# Designing a minibinder against FlgN

An arginine on a loop of FlgN, a flagellar biosynthesis protein from Bacillales, offered a binder both a positive charge and a long side chain to lie against. A 76-residue minibinder was placed over this loop and the neighboring helix, then altered by swaps that a script chose. Target and binder were modeled together by computer, so every structure and outcome here is a prediction, not a measurement.

Target sequence: MNEYILQIIEILRELIDEHRQLIEYGNAKTTAITANSVETISYISSKEKKSVQRVLELEQRRVFLIGKYMLDQKLTAHRSFKMEKLIQVVYHANEKQQLQAIWLEMSEVIKKLQDINEFNQQLTRMKLEYLHFTQDLLLGPVDEDVTYHRALQGNAYQRSGRFNMKM

Starting binder: SNDNSKYLVIIEFNNGKPKTLVFFSRQDALDFIDESEDFKEVREDLKEEVEELEGDIGDVIVIPSKDVVVYITELL

Structure prediction before any mutation:
Amino acid sequence: MNEYILQIIEILRELIDEHRQLIEYGNAKTTAITANSVETISYISSKEKKSVQRVLELEQRRVFLIGKYMLDQKLTAHRSFKMEKLIQVVYHANEKQQLQAIWLEMSEVIKKLQDINEFNQQLTRMKLEYLHFTQDLLLGPVDEDVTYHRALQGNAYQRSGRFNMKM
Amino acid sequence: SNDNSKYLVIIEFNNGKPKTLVFFSRQDALDFIDESEDFKEVREDLKEEVEELEGDIGDVIVIPSKDVVVYITELL
Repeated sequence: MNEYILQIIEILRELIDEHRQLIEYGNAKTTAITANSVETISYISSKEKKSVQRVLELEQRRVFLIGKYMLDQKLTAHRSFKMEKLIQVVYHANEKQQLQAIWLEMSEVIKKLQDINEFNQQLTRMKLEYLHFTQDLLLGPVDEDVTYHRALQGNAYQRSGRFNMKM
Repeated sequence: SNDNSKYLVIIEFNNGKPKTLVFFSRQDALDFIDESEDFKEVREDLKEEVEELEGDIGDVIVIPSKDVVVYITELL
């Protein structure tokens, strides 16, 4: 078994585990946003940041291992190397089957996490719009730009809006 | 959207002293490639590959040169 392929499979397993953890945090965040629990949202976001840092470290290792495999196999004439191409060029059937299965699983958890994050972003935005609308009705035109229902505005709006603003 | 994507760039020098960089937009990565001396030999190839990056998860770009090997991927 090729040493790089074995290590790539191991890294992909670790990446899947971290993404499943992020999915669990995302589901918990949906509940916390729905309940307007600023303290819980803040706690979950702290856990997410730690998991995202671990994902980044694992991605660094994955990219380096794939690059080394391409150089070792003299495949760099293509310059771009998709995982589907990696599966095609791997010679041993056992390695090919494992890569195909784990890449399918990775793709599934990434999509699920993306869907959860998009939903939480939308939910947060709707709650902020409702609070701003309610503030306008109750207070009238007021140049108070920071703190109506401060716990909800400060944690939910700034964290979600800034992180996903370009999406 | 690809405009919201993050890019991981690893620069491996022949002396074995790699640099790892993360960019929060395609344009930021392109700007850094233009400005850095480290990419001088591979600058145009790098820019082309970053510009044409498809946004598929797991894609890895490898650009070997005389003094450096550059690895690029688009993050989630």

The binder's sheet lay along the target helix running through Leu56, Gln60 and Phe64, while its second helix faced the arginine, Arg79. Each step was built on and compared with the incumbent, the best design up to that point.

## Step 1: D56E

D56E left the predicted ranking about level, and the incumbent stayed. Asp56, in a binder loop, formed a salt bridge with the target's Lys82. Glutamate kept the bridge and also rested against the lysine, while a few contacts elsewhere slipped. The loop apparently had room for either acid.

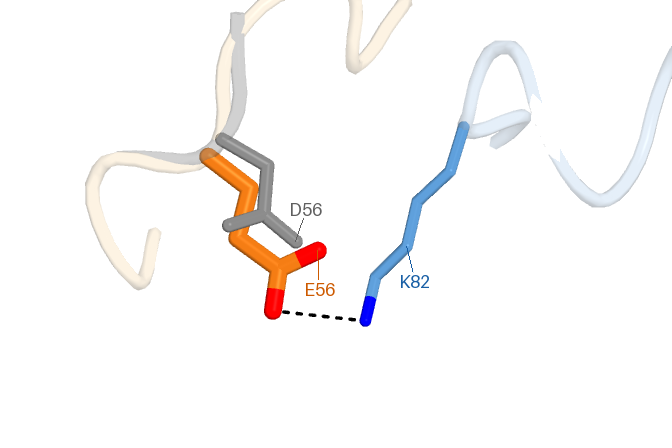
D56E beside target Lys82, with the old side chain in gray, the new one in orange and target residues in blue. These views use one predicted model apiece and draw its polar contacts as dashes; the description keeps to bonds found in a majority of the models.

## Step 2: D45E and E54S

Together, D45E and E54S ranked worse and were dropped. Asp45, on the binder's second helix, had lain against target Arg79 and paired with its charge, whereas Glu54, in a loop, had no steady partner. The variant could not be placed reliably, leaving it unclear which swap was responsible.

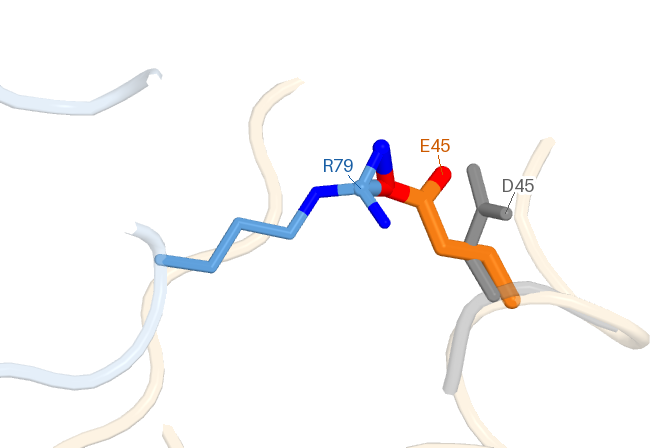
D45E with the target's Arg79.

## Step 3: L8A

L8A brought a large predicted loss and was discarded. Leu8, on the binder's first strand, had nestled against target Glu59, Gln60 and Val63. With alanine, no dependable binding arrangement emerged. A lone methyl group was probably too small to cover this stretch of helix.

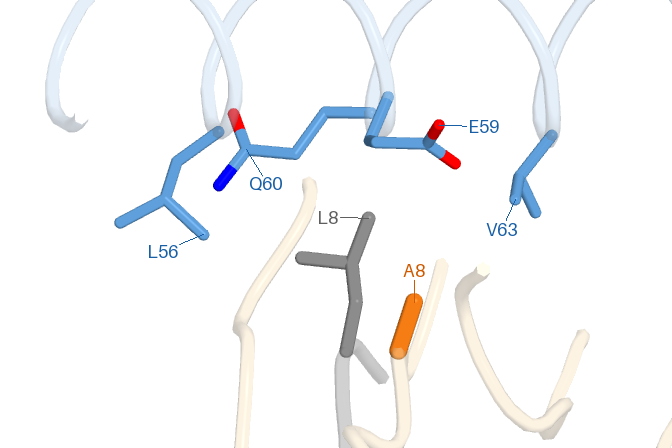
L8A among target residues Leu56, Glu59, Gln60 and Val63.

## Step 4: T73K

T73K came out far behind in the prediction, so threonine remained. Thr73, on the binder's fourth strand, had touched target Val63, but the lysine variant's position was uncertain. A long, charged side chain plausibly fitted badly against that nonpolar valine, especially with the target's positive Arg62 nearby.

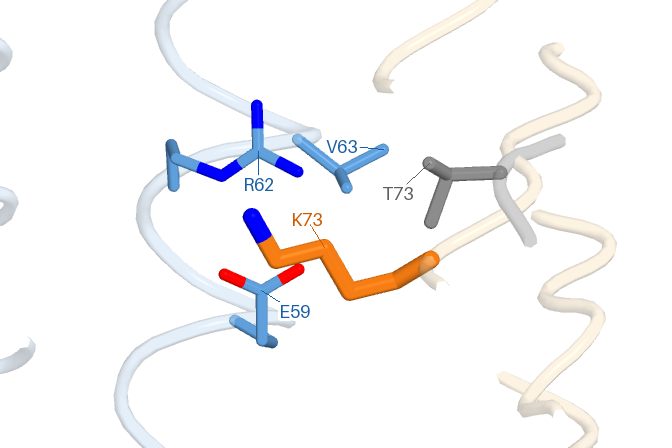
T73K, laid onto the earlier design's pose, near target Glu59, Arg62 and Val63.

## Step 5: D45E

On its own, D45E made no real difference to the predicted ranking and was not adopted. Glu45 preserved both the packing and the salt bridge with target Arg79, although binder Glu49 stopped leaning on that arginine. This suggested that the loss in step 2 came from E54S or from the combination.

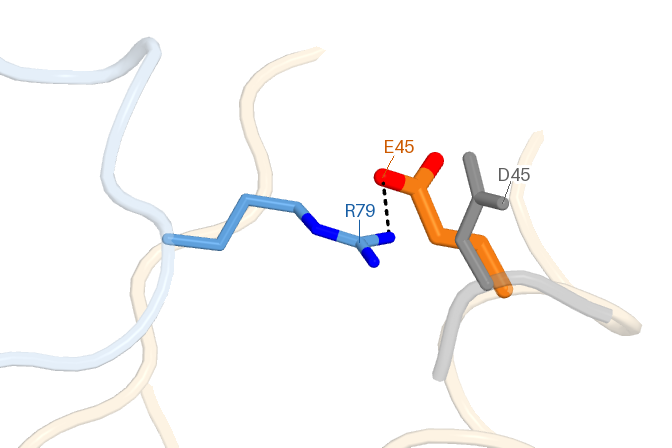
The single swap D45E next to target Arg79.

## Step 6: P18L

P18L produced a large predicted gain and became the incumbent. Pro18, on the binder's second strand, had made no lasting contact with the target. Leucine reached the target's Phe64, and binder Val62 also settled against target Gly67. Covering more of the aromatic ring with a nonpolar side chain was the likely benefit, and replacing proline may also have suited the strand's backbone.

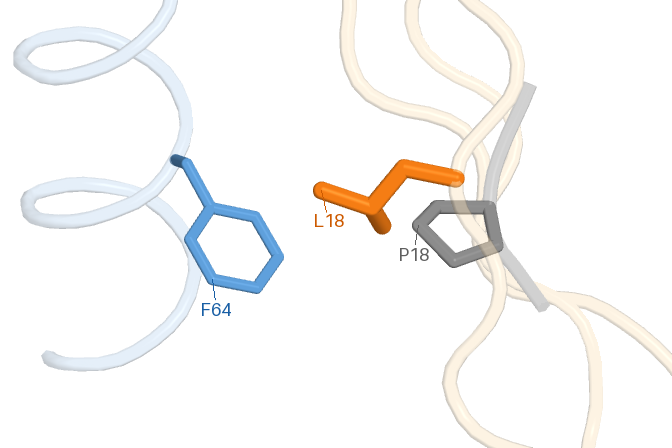
P18L alongside the target's Phe64.

## Step 7: D59A

D59A ranked worse and was set aside. Asp59, in a binder loop, had packed and formed a salt bridge with target Lys82, while alanine only grazed Arg79 and Phe81. The binder shifted, picking up some contacts but losing those of its Asp45 with target Arg79 and its Val22 with target Leu56. A polar side chain engaging Lys82 seemed to help hold it in register.

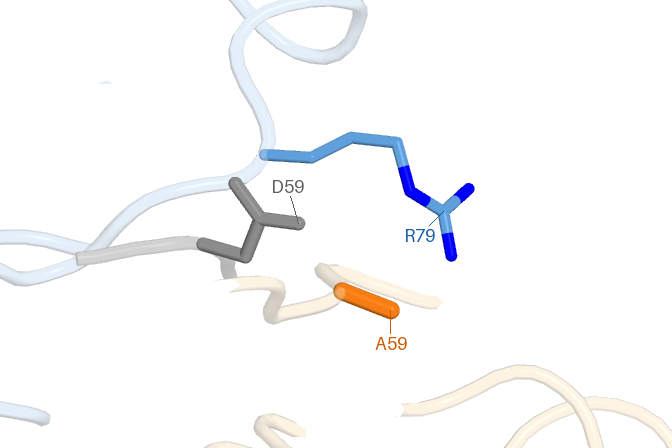
D59A near target Arg79, with the old binder laid onto the new pose.

## Step 8: A29L and Y71F

The pairing of A29L and Y71F came out ahead in the prediction, and both swaps were carried forward. Position 29, on the binder's first helix, stayed clear of the target. On the fourth strand, Phe71 kept the tyrosine's contacts with target Phe64 and Gly67 and traded Leu71 for Lys68. Binder Ile63 also met target Arg79, while binder Ile61 drew back from Ser80.

A ring without a hydroxyl may have suited this largely nonpolar patch, or Leu29 may have steadied the fold. Neither swap was tested alone.

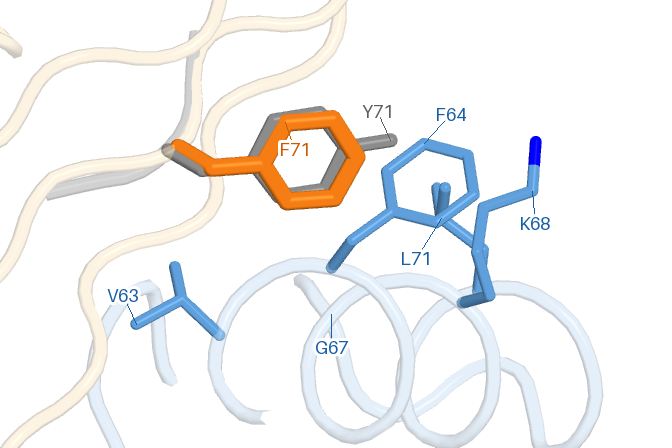
Y71F among target Val63, Phe64, Gly67, Lys68 and Leu71.

## Step 9: T20Q

T20Q gave a predicted loss, and the incumbent stood. Thr20, on the binder's second strand, had rested on target Gln60. Glutamine kept that contact and added a hydrogen bond, so the contacts did not explain the decline. Threonine, which branches close to the backbone, may simply have supported the strand better.

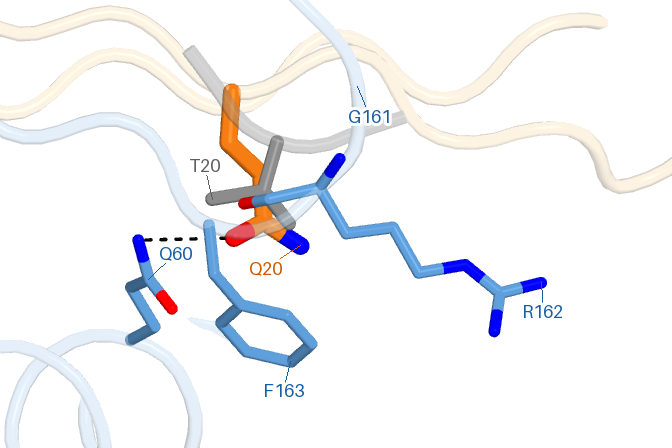
T20Q with target Gln60, Gly161, Arg162 and Phe163.

## Step 10: L8N and I61W

Combining L8N with I61W ranked far worse, and neither was kept. Binder Leu8 had covered target Glu59 and Gln60, while Ile61, on the third strand, only brushed Arg79 and Ser80. The variant found no convincing placement. Polar asparagine may have undone the leucine's packing, or bulky tryptophan may have crowded the target loop; the effects could not be separated.

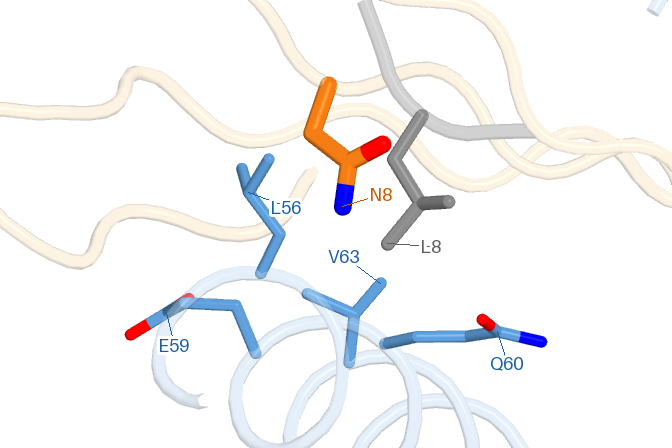
L8N facing target Leu56, Glu59, Gln60 and Val63.

## Step 11: I63F and L75K

I63F with L75K led to a large predicted loss and was rejected. On the binder's third strand, Phe63 lay against target Arg79 as isoleucine had, but binder Asp45 lost its packing there and Glu49 its salt bridge. On the fourth strand, Leu75 had covered target Leu56 and Glu59, whereas lysine scarcely reached Glu59 despite their opposite charges. Crowding at the arginine and lost nonpolar cover were both plausible causes.

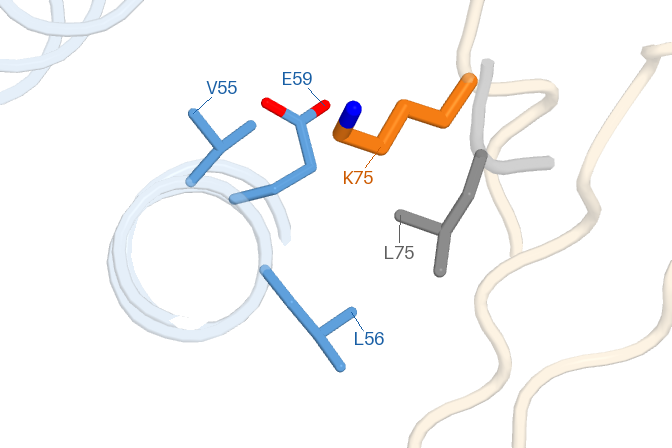
L75K near target Val55, Leu56 and Glu59.

## Step 12: L8Y

L8Y fell far behind in the prediction, so leucine stayed. Binder Leu8 had fitted against target Glu59 and Gln60, but tyrosine left the complex without a trustworthy model. Since smaller, more polar and now larger replacements had all appeared in poorly ranked variants, the position seemed to need a medium-sized aliphatic side chain.

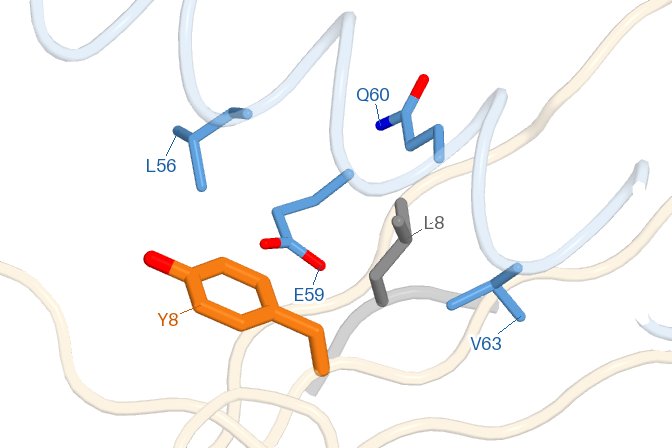
L8Y against target Leu56, Glu59, Gln60 and Val63.

## Step 13: D56N

With D56N the predicted ranking held roughly steady, and the incumbent was retained. The binder's loop residue lost its salt bridge and kept only a glancing contact with target Lys82, while binder Asp59 moved against that lysine. Taken with step 1, this suggested that the charge at position 56 contributed little.

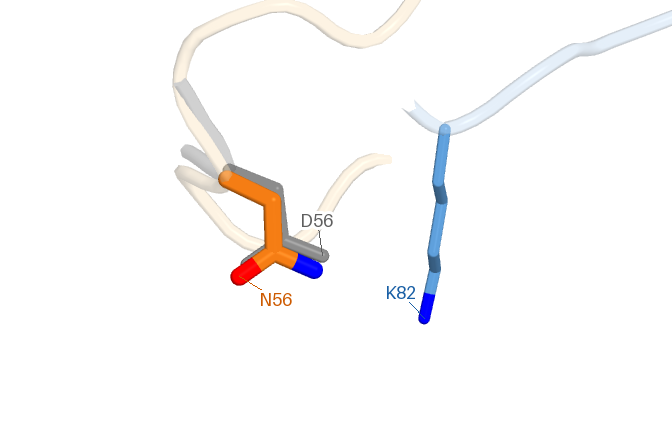
D56N beside the target's Lys82.

## Step 14: E12L and E49Q

The variant carrying E12L and E49Q ranked far worse and went no further. Glu12, on the binder's first strand, had lain on target Phe64 and formed a salt bridge with Lys68; leucine held neither. Glu49, on the second helix, had packed and paired with target Arg79 and hydrogen-bonded to Ser80; glutamine hardly touched them. Binder Glu48 lost its bridge to Arg79 as well. Weaker charge pairing probably mattered, though neither swap could be singled out.

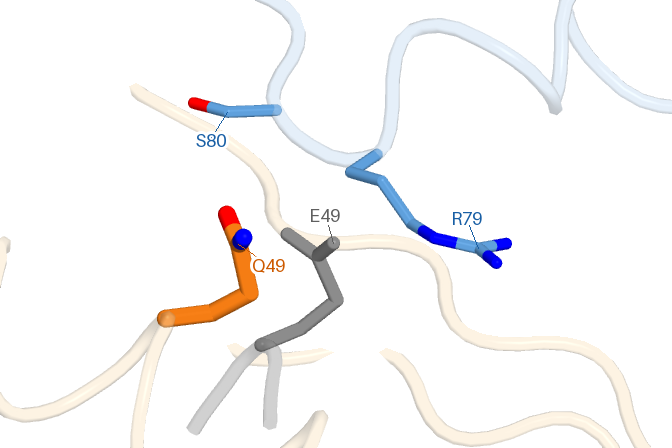
E49Q with target Arg79 and Ser80.

## Step 15: I10V

I10V amounted to a tie in the prediction and was not taken up. Ile10, on the binder's first strand, had pressed against target Gln60 and Val63, which the shorter valine only skimmed, along with Phe64. New hydrogen bonds from binder Thr20 to target Gln60 and binder Thr73 to target Arg62 may have compensated.

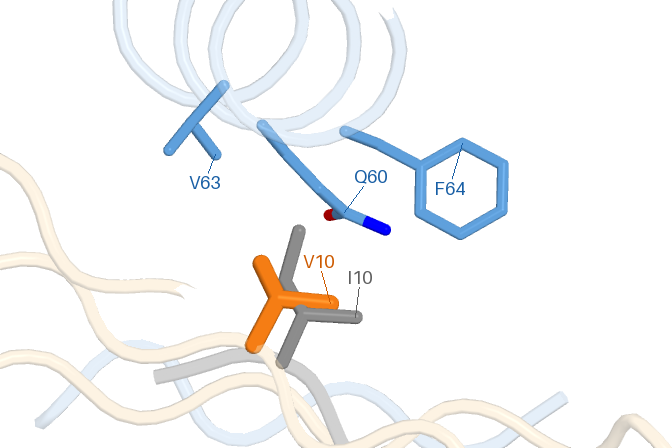
I10V near target Gln60, Val63 and Phe64.

## Step 16: T20L

T20L came out behind in the prediction, leaving threonine in place. Leucine still met target Gln60, and binder Ile10 and Phe71 gained packing, so the contacts again offered no explanation. Both polar and nonpolar replacements had now ranked worse, hinting that threonine's compact, branched shape was what counted.

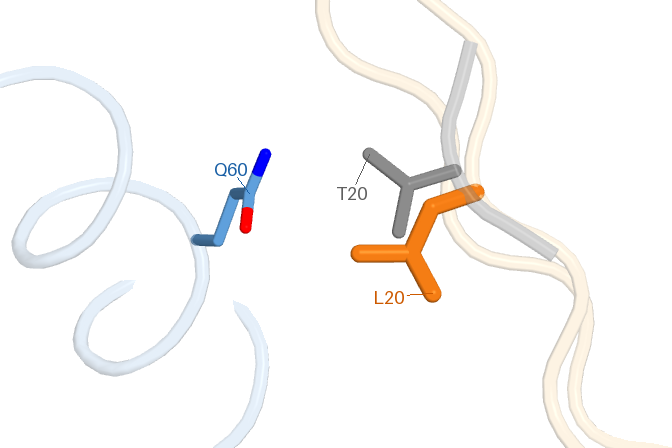
T20L next to the target's Gln60.

## Step 17: D59N

D59N delivered a predicted gain and took over as the incumbent. In the binder's loop, Asp59 had formed a salt bridge with target Lys82. Asparagine instead packed against the lysine and hydrogen-bonded to the backbone of Phe81 and Lys82. Its amide can donate hydrogen bonds as well as accept them, which probably suited the target loop. Alanine, in step 7, had offered no such polar group.

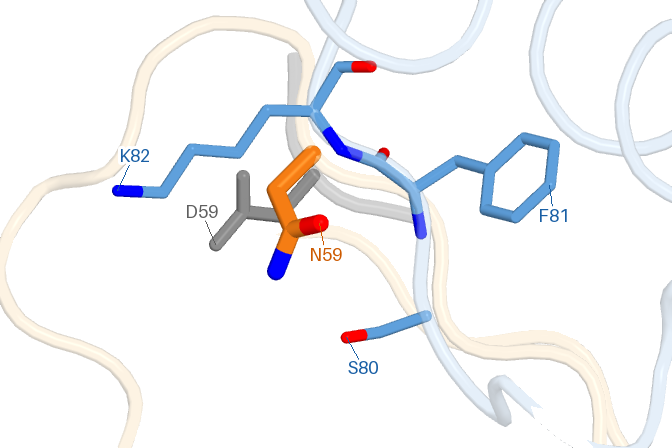
D59N beside target Ser80, Phe81 and Lys82.

## The resulting design

The best design carried P18L, A29L, Y71F and D59N. It ranked far better than the start, and its interface was modeled with confidence.

Final binder: SNDNSKYLVIIEFNNGKLKTLVFFSRQDLLDFIDESEDFKEVREDLKEEVEELEGDIGNVIVIPSKDVVVFITELL

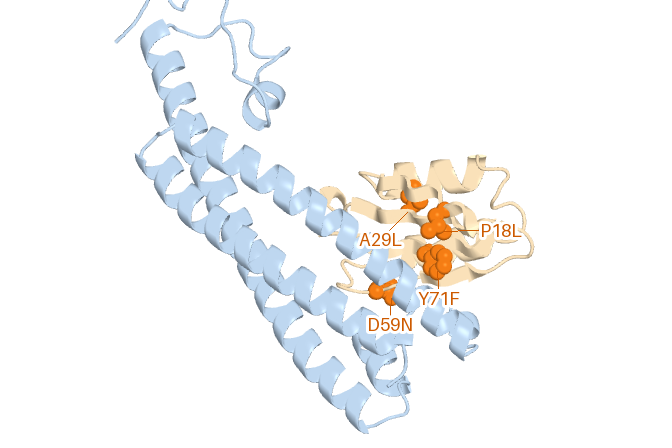
The whole final complex, with the target in pale blue, the binder in pale orange and side chains that differ from the start as orange spheres.

## What FlgN wanted from a binder

Along the target helix, the predictions favored closely fitted, mostly nonpolar side chains. Binder Leu8 covered Glu59 and Gln60, Leu18 and Phe71 met Phe64, and compact threonines at 20 and 73 faced Gln60 and Val63. Position 10 accepted isoleucine or valine.

At the target loop, they favored acids at binder positions 45, 48 and 49 around Arg79, and asparagine at 59 against the backbone of Phe81 and Lys82. Binder Val60 and Val62, never varied, made backbone hydrogen bonds with this loop, while position 56 was tolerant.

The predictions argued against shrinking or enlarging binder Leu8, lengthening Thr20, and placing lysine at 73 or alanine at 59. They also disfavored neutralizing Glu12 and Glu49 together, and combining I63F with L75K. An added contact alone did not guarantee a predicted gain.